# Mutations in a nanobody designed against a YdhG-like domain-containing protein

Target, YdhG-like domain-containing protein: MKSTALIPSEYIAQLPEDRKAPIQKLRQTILERLDPKFQECINYGMLGYVVPFTIYPDGYHCNPKLPLPFMNLASQKNFIAVYHLGMYAKKEILDWFVAEYPKHCKTKLDMGKSCIRFKKMEDIPYELIGQLATKLSVDEWIAIYESQIKKEK

Starting nanobody binder, numbered sequentially along the chain: QVQLVESGGGLVQAGGSLRLSCAASGSIAGMSEVGWYRQAPGKQREVVATSNIIKTTKYADSVKGRFTISRDNDKNTVDLQMNNLKPEDTADYYCRAERTYLPDPGYNYWGQGTQVTVSS

The two are predicted to dock like this:
């Protein structure tokens, strides 16, 4: 869903009823596990988890007026999307996630260009997503971002 | 910048086989999609086969069952095994890799191409 919400509670309040509980549980899971130096916000019309400007003043190379993103969480028309840029930037995280997924879910892993997609609300592997959220600290993410993503251009 | 170099093209008789290889200068493990495309003279470039980040494959109907794409994230290669080749498979074949960063429009990397000619 493309949202005009300014804060996470507004984003969740606007969701279809069947999406509110799964998104709130995913949000809570991420917040409990994520390095506390990441900041929750609304970013790109979604729930976002970013490196604040107080830690990384350069911001995101694509738009330096926006903070460096790390994770996003969104309710889309046909699925819930979980974005994790570290998984796309670090092969070890991707390989770990792919190997762990069938231990938590009977469904096939479904990934879009930059996100994990969950089409059925009863099939969301909350514990696995929580483990994914732990995979990089803010400092580790900045190092990977600068060495691999910022310089790739 | 990732550079893609194709190899393995050539002249082959109908019914024959070729293996195309695409070597990347950097990691492809994080590429949202890699694949092979082809362009025959006077025609639009078309998708032949793709492999997404978790190696889910898709094939054009015209090559399904005959072609196999292989993505090796350790060796940073994308190979296309082409069996039972037909004259209509004659084309320039291009390796492509796409990296999409949220919310960037993504980066597309293309090889220079390798020629495949299938004689009747």
């Amino acid at each position: 869903m493309k949202s005009t919400a300014l804060i996470p509670s507004e984003y969740i309040a606007q969701l279809p009823e069947d999406r509110k509980a799964p998104i709130q549980k995913l949000r809570q899971t991420i917040l409990e596990r994520l390095d506390p130096k990441f900041q929750e916000c609304i970013n790109y019309g979604m729930l976002g988890y970013v490196v604040p400007f107080t830690i990384y003043p350069d911001g995101y190379h694509c738009n330096p007026k926006l903070p460096l993103p790390f994770m996003n969480l969104a309710s889309q028309k046909n699925f819930i999307a979980v974005y994790h840029l570290g998984m796309y930037a670090k092969k070890e995280i991707l390989d770990w996630f792919v190997a762990e997924y069938p231990k938590h879910c009977k469904t096939k892993l479904d990934m879009g260009k930059s996100c994990i997609r969950f089409k059925k609300m009863e099939d969301i592997p909350y514990e696995l997503i929580g483990q994914l959220a732990t995979k990089l600290s803010v400092d580790e993410w900045i190092a990977i971002y600068e060495s691999q993503i910022k310089k790739e251009k | 910048q990732v550079q893609l170099v194709e190899s393995g093209g050539g002249l082959v008789q109908a019914g024959g086989s070729l293996r195309l290889s695409c070597a990347a200068s950097g990691s492809i493990a994080g590429m949202s999609e890699v694949g092979w495309y082809r362009q025959a003279p006077g025609k639009q470039r078309e998708v032949v086969a793709t492999s997404n980040i978790i190696k889910t494959t898709k094939y054009a109907d015209s090559v399904k069952g005959r072609f196999t794409i292989s993505r090796d994230n350790d060796k940073n290669t994308v190979d296309l095994q082409m069996n039972n080749l037909k004259p209509e498979d004659t084309a320039d074949y291009y390796c492509r890799a796409e990296r999409t960063y949220l919310p960037d429009p993504g980066y597309n990397y293309w090889g220079q191409g390798t020629q495949v000619t299938v004689s009747s």

All structures and binding outcomes described here were predicted computationally, and none was measured.

## Design 1

Mutating binder threonine 57 to alanine and glycine 106 to alanine put the design ahead of the starting nanobody in the prediction. Neither position engaged the target steadily before or after, and binder Asp104 lost contact with target Cys62, so the contacts did not explain the gain. Both mutations were carried forward.

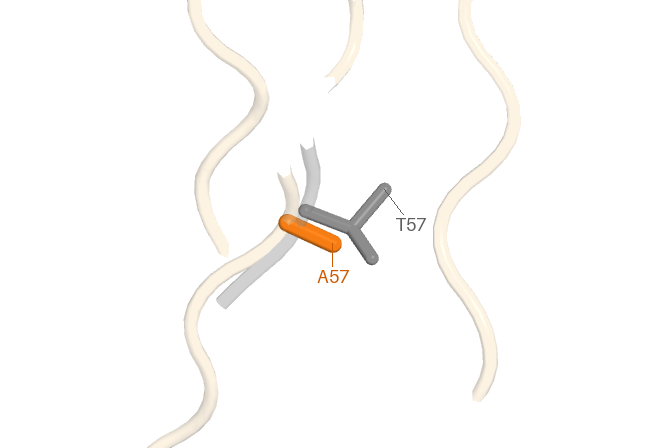
Threonine 57 to alanine, with the old side chain gray and the new one orange; target residues, blue in close-ups, are too distant to appear. Here and below, any dashes link polar atoms that lie close in one sampled model; the text goes by what most predictions agree on, which may be fewer bonds.

## Design 2

With isoleucine 53 changed to phenylalanine and arginine 99 to lysine, the binder came out far behind the best design so far. Its Ile53 had nestled against target Tyr88, Leu94 and Met111, and its Arg99 had formed a salt bridge with target Glu152. The variant could not be placed reliably. The ring may have crowded that hydrophobic patch, or lysine may have substituted poorly for arginine despite keeping the charge.

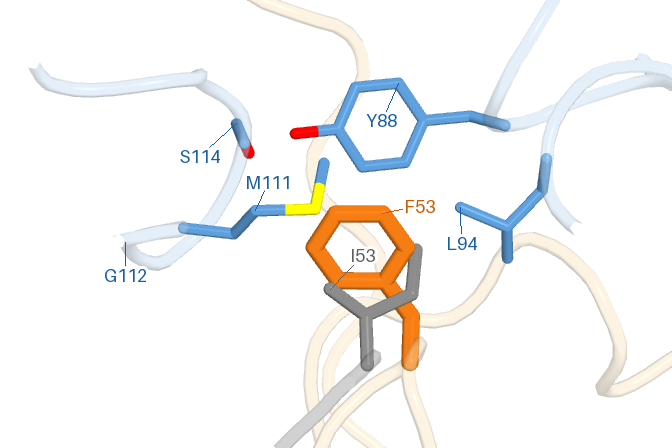
Isoleucine 53 to phenylalanine, with target Tyr88, Leu94 and Met111.

## Design 3

Changing glutamate 98 to serine and arginine 99 to lysine left the binder far behind in the prediction. These CDR3 neighbors had formed salt bridges with target Lys113 and Glu152, respectively. No dependable complex emerged. Removing the negative charge beside target Lys113 was a plausible cost, but could not be separated from the lysine mutation.

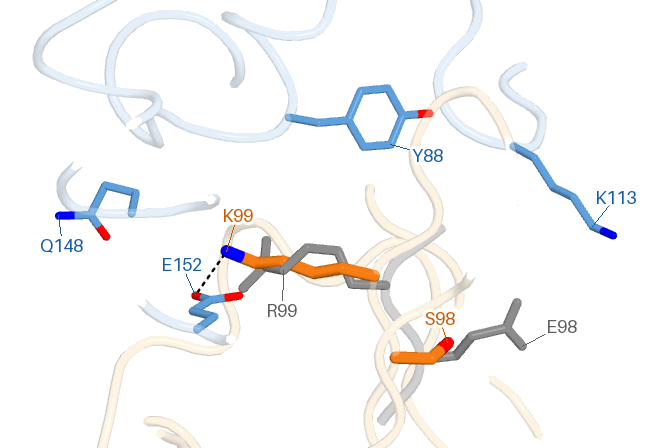
Glutamate 98 to serine and arginine 99 to lysine, with target Lys113 and Glu152.

## Design 4

A binder carrying tyrosine 101 to lysine and tyrosine 109 to arginine fell far behind. Both tyrosines had hydrogen-bonded to target Glu152, and Tyr101 had also rested against target Ile149. The variant's position was uncertain, but added positive charge near the glutamate apparently could not replace what the aromatic side chains had supplied.

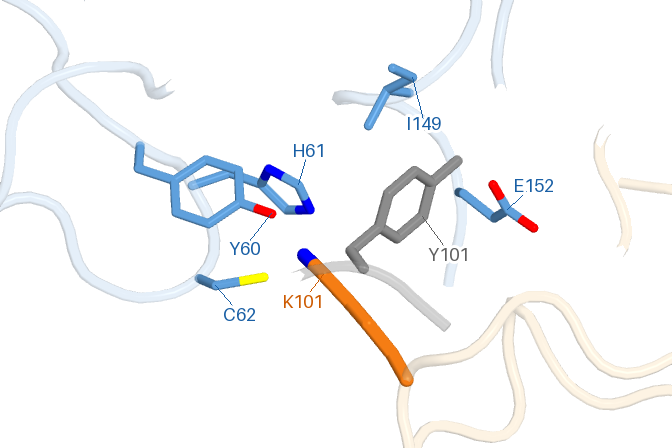
Tyrosine 101 to lysine, overlaid on the earlier pose, with target Ile149 and Glu152.

## Design 5

Arginine 99 to histidine, combined with tyrosine 107 to aspartate, came out far behind in the prediction, with no trustworthy binding geometry. Binder Tyr107 had lain against target Glu152 and Lys153. Histidine, being short and mostly neutral, probably could not preserve the arginine's salt bridge to Glu152, while aspartate may have repelled the same glutamate.

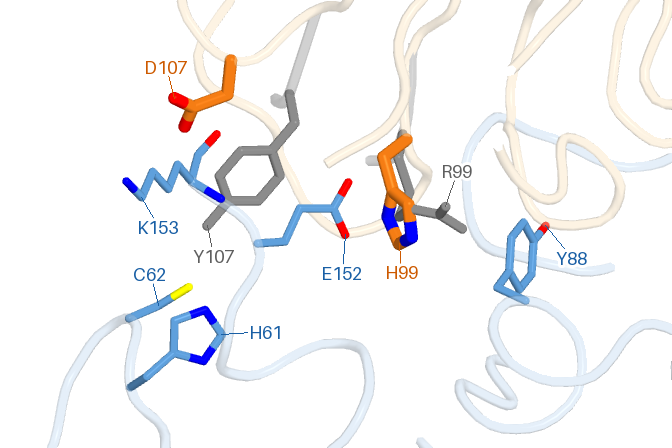
Arginine 99 to histidine and tyrosine 107 to aspartate, overlaid on the earlier pose, with target Glu152 and Lys153.

## Design 6

The prediction placed isoleucine 54 to tyrosine plus arginine 99 to asparagine far behind the best design so far. Binder Ile54 had made hydrophobic contact with target Leu109 and Met111, and the new contacts could not be established. Tyrosine may have been too bulky there, and asparagine had no charge to pair with target Glu152.

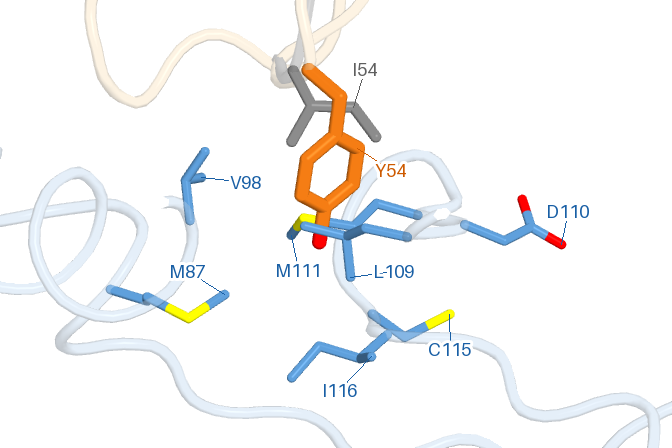
Isoleucine 54 to tyrosine, overlaid on the earlier pose, with target Leu109 and Met111.

## Design 7

After mutation of isoleucine 53 to threonine and tyrosine 101 to glutamate, the binder came out far behind and lacked a reliable placement. Threonine would have brought a hydroxyl to the hydrophobic patch around target Leu94. Glutamate would have replaced a hydrogen-bond donor to target Glu152 with a like charge. Either could have contributed.

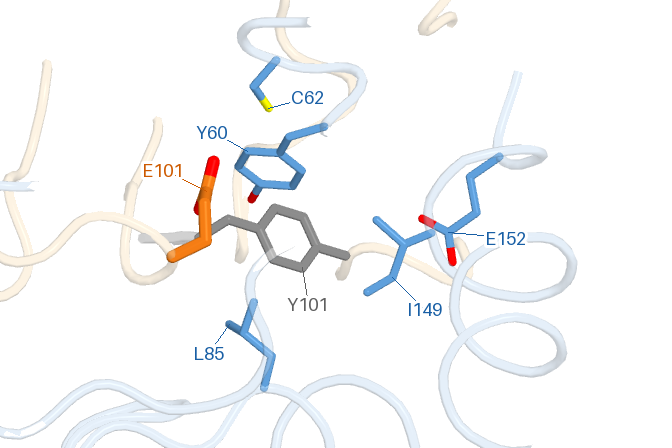
Tyrosine 101 to glutamate, with target Leu85, Ile149 and Glu152.

## Design 8

Glutamate 98 to aspartate and tyrosine 101 to aspartate together put the binder far behind in the prediction. With the complex poorly defined, the causes could only be inferred. The shorter acid at 98 may have struggled to reach target Lys113, while position 101 lost its ring beside target Ile149 and became negative near target Glu152.

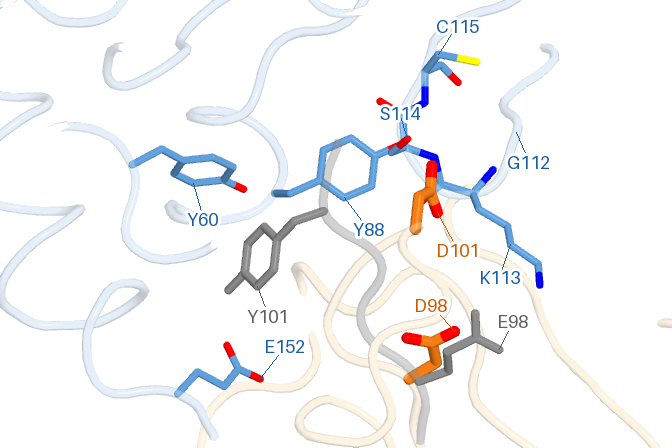
Glutamate 98 and tyrosine 101 to aspartate, overlaid on the earlier pose, with target Lys113 and Glu152.

## Design 9

Mutating isoleucine 53 to valine and proline 103 to glutamate moved the binder far ahead in the prediction. The smaller valine still met target Tyr88, Leu94 and Met111. Whereas proline had touched target Tyr44, glutamate formed a salt bridge with target Lys2 and leaned on Met46.

Binder Leu102 also changed partners, leaving target Met46 for Pro69 and Leu85 and switching its backbone hydrogen bond from target Tyr60 to Ser114. Removing the rigid proline may have let CDR3 settle more favorably, although neither mutation was tested alone. Both were kept.

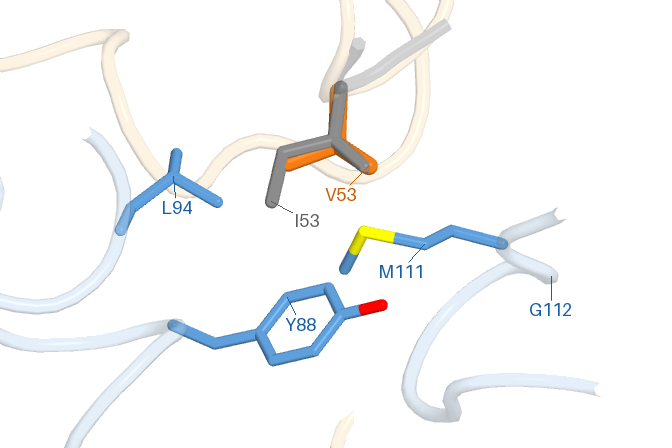
Isoleucine 53 to valine, with target Tyr88, Leu94 and Met111.

## Design 10

With glutamate 103 changed to leucine and tyrosine 107 to isoleucine, the binder came out ahead and became the best design so far. Its Leu103 gave up the salt bridge but lay against target Lys2, Tyr44 and Met46, suggesting that this site did not require a charge. Position 107 exchanged a hydrogen bond to target His61 and contact with Lys153 for contact with Glu152. Elsewhere, binder Tyr101 reached target Tyr88, and binder Asp74 sat near the like charge of target Asp95. The gain could not be assigned to either mutation.

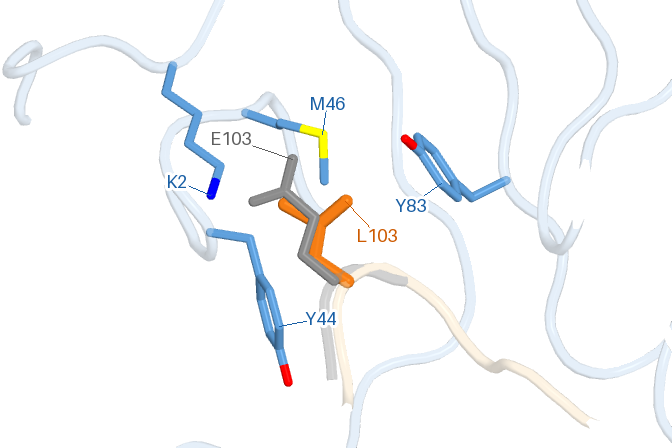
Glutamate 103 to leucine, with target Lys2, Tyr44 and Met46.

## Design 11

Serine 32 to asparagine, paired with leucine 102 to tyrosine, came out far behind design 10. Binder Asn32 stayed against target Lys113, and binder Tyr102 retained the leucine's partners while adding a hydrogen bond to target Asn72. Neighboring residues gained hydrogen bonds too, but binder Tyr101 parted from target Leu85 and Tyr88, and binder Glu98 lost packing against Lys113. The larger side chains may have displaced their neighbors.

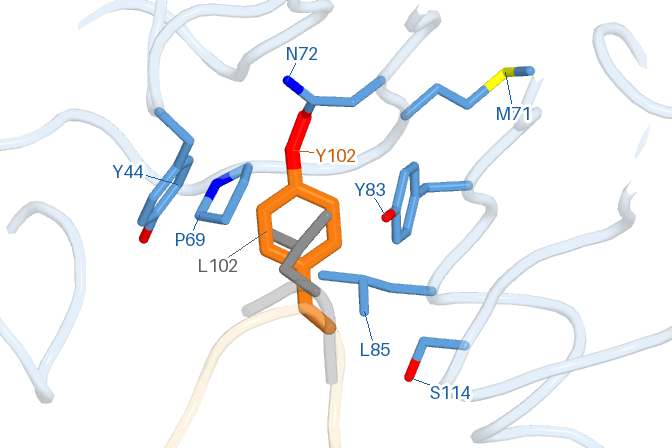
Leucine 102 to tyrosine, with target Tyr44, Asn72, Tyr83 and Leu85.

## Design 12

Changing glycine 30 to methionine and isoleucine 107 to glutamate set the binder far behind in the prediction. Glycine had only grazed the target, whereas methionine contacted target Tyr88, Ala89, Lys91 and Leu94. However, target Glu152 lost its packing with binder residues 99 and 107 and its hydrogen bond with binder Tyr109. Repulsion between the glutamates may have outweighed the added surface, consistent with design 5.

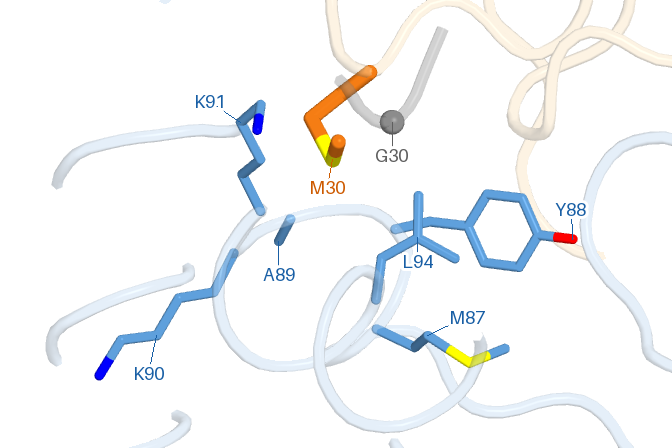
Glycine 30 to methionine, with target Tyr88, Ala89, Lys91 and Leu94.

## Design 13

The binder with serine 27 to aspartate and tyrosine 101 to asparagine finished far behind, and its docking was uncertain. Its Ser27 had had no persistent partner, whereas its Tyr101 had sat against target Leu85, Tyr88 and Ile149. Loss of the ring from this hydrophobic surface therefore seemed the likelier cause.

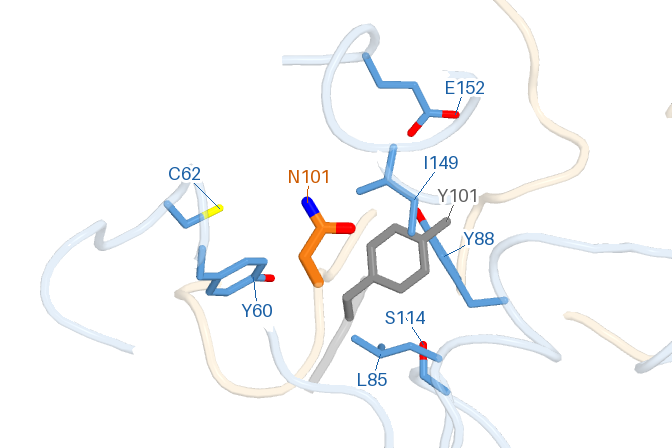
Tyrosine 101 to asparagine, with target Leu85, Tyr88 and Ile149.

## Design 14

Arginine 99 to isoleucine with leucine 103 to phenylalanine came out far behind in the prediction. Binder Arg99 had paired with target Glu152 and hydrogen-bonded to the backbone of target Tyr88; isoleucine could do neither and merely brushed Glu152. Binder Phe103 kept target Tyr44 and Met46 but traded Lys2 for Tyr83. Binder Tyr101 and Leu102 also lost target Leu85 and Asn72, respectively, suggesting a wider disturbance of the loop.

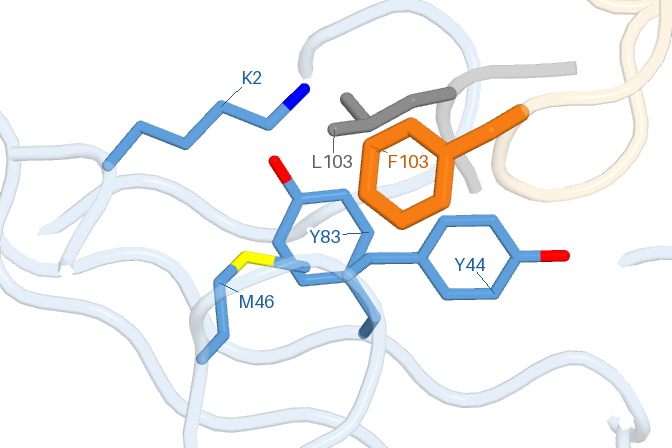
Leucine 103 to phenylalanine, with target Lys2, Tyr44, Met46 and Tyr83.

## Design 15

Mutation of glycine 30 to arginine and serine 32 to tryptophan left the binder far behind the best design so far. Its Arg30 gained hydrogen bonds to target Tyr88 and Gln148 and a salt bridge to Glu152, while its Trp32 extended beyond target Lys113 to Met111 and Gly112. Meanwhile, binder Asp74 lost its salt bridge to target Lys91, and binder Ile107 left Glu152. The bulkier CDR1 may have gained its contacts at the expense of the existing fit.

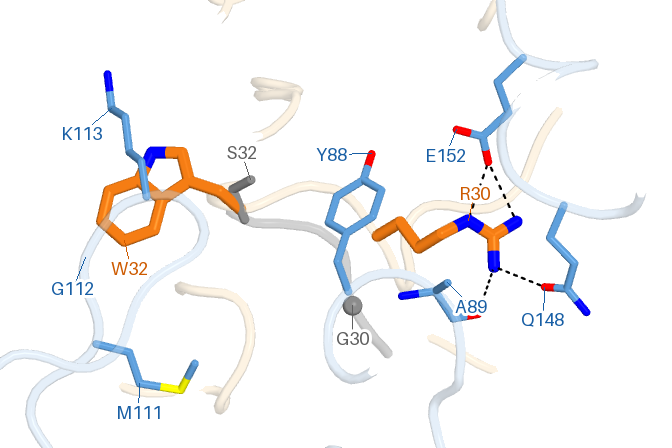
Glycine 30 to arginine and serine 32 to tryptophan, with target Tyr88, Lys113 and Glu152.

## Design 16

Isoleucine 54 to tyrosine and leucine 103 to serine gave a design far behind in the prediction, for which no convincing complex was obtained. As in design 6, tyrosine may have fitted poorly beside target Leu109 and Met111. Small, polar serine was also unlikely to cover target Lys2, Tyr44 and Met46 as leucine had.

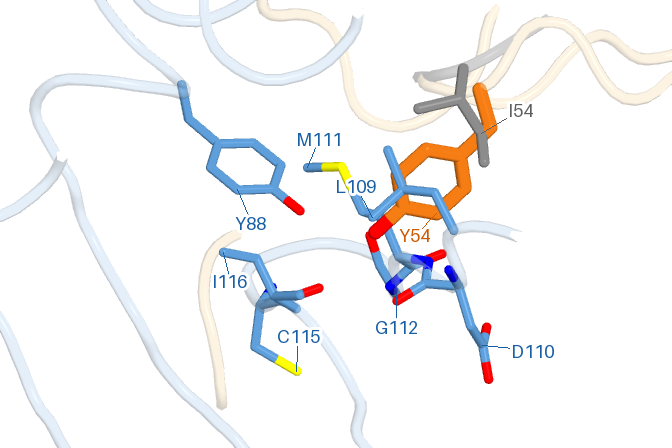
Isoleucine 54 to tyrosine, overlaid on the earlier pose, with target Leu109 and Met111.

## Design 17

When valine 53 was changed to tyrosine and isoleucine 54 to methionine, the binder came out far behind. Its Tyr53 hydrogen-bonded to the backbone of target Gly112 but lost Leu94, and its Met54 exchanged target Met111 for Val98. Binder Glu98 and Tyr101 lost packing against target Lys113 and Tyr88, respectively, suggesting that extra bulk in CDR2 unsettled CDR3.

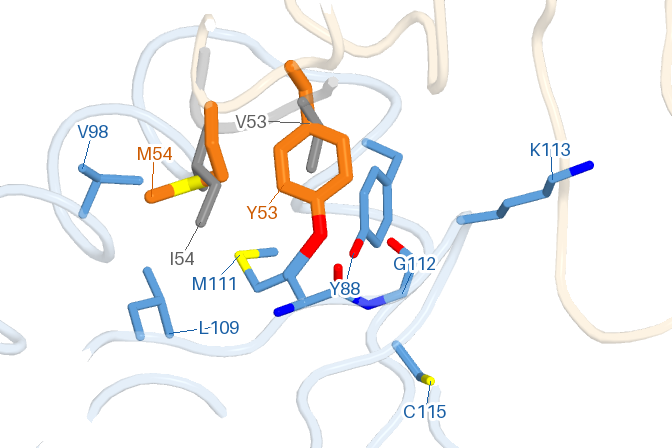
Valine 53 to tyrosine and isoleucine 54 to methionine, with target Val98, Met111 and Gly112.

## Design 18

The prediction put alanine 29 to valine plus isoleucine 54 to aspartate far behind. Binder Val29 touched target Lys91 as alanine had. Binder Asp54 hydrogen-bonded to the backbone of target Met111 but lost Leu109, while binder Tyr101 left target Tyr88 and bonded to Glu152. Placing a charge on a hydrophobic patch was the more plausible cost.

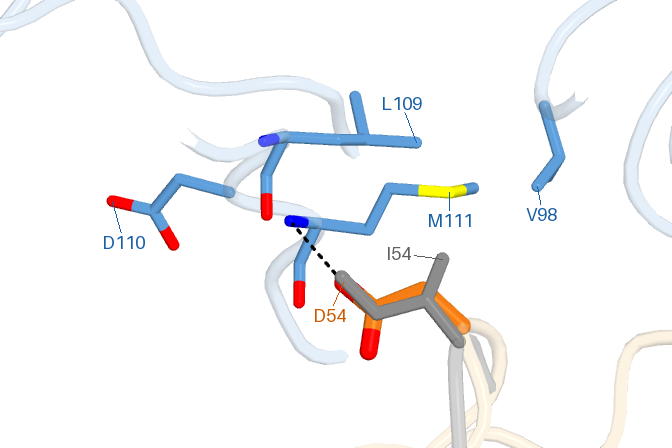
Isoleucine 54 to aspartate, with target Leu109 and Met111.

## Final design and target preferences

Design 10 was the best overall and came out far ahead of the starting nanobody, with a confidently predicted interface. It differed from the start by Val53, Ala57, Leu103, Ala106 and Ile107.

Final sequence: QVQLVESGGGLVQAGGSLRLSCAASGSIAGMSEVGWYRQAPGKQREVVATSNVIKTAKYADSVKGRFTISRDNDKNTVDLQMNNLKPEDTADYYCRAERTYLLDPAINYWGQGTQVTVSS

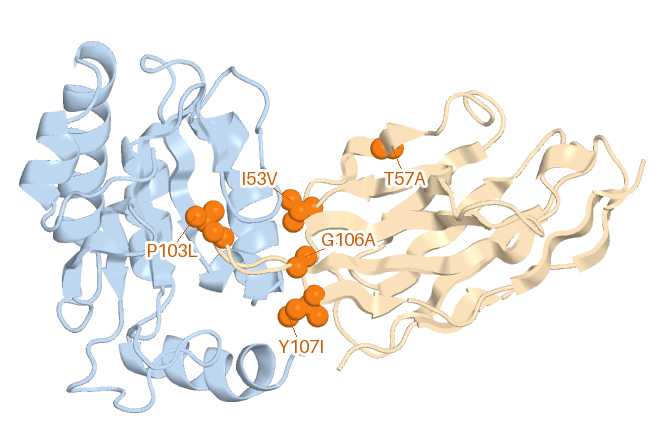
The final complex, with the target pale blue, the binder pale orange and side chains that differ from the start as orange spheres.

Because mutations came in pairs, preferences at single positions remained inferences. The predictions favored a hydrophobic CDR3 center: binder Tyr101 against target Leu85, Tyr88 and Ile149, binder Leu102 among target Tyr44, Pro69, Asn72, Tyr83 and Leu85, and binder Leu103 beside target Met46, where glutamate was also accepted. In CDR2 they favored branched aliphatic side chains, Val53 and Ile54, around target Met111.

Complementary polar residues framed these patches. Binder Asp74, Glu98 and Arg99 paired with target Lys91, Lys113 and Glu152, respectively, while binder Asp104 hydrogen-bonded to target Tyr44 and Tyr60, and binder Tyr109 to Glu152.

The predictions disfavored binders that replaced Glu98, Arg99 or Tyr101, placed acids at 54, 101 or 107, or added bulk at 30, 32, 53, 54 or 102. New hydrogen bonds did not rescue designs that lost the established hydrophobic fit or charge pairing.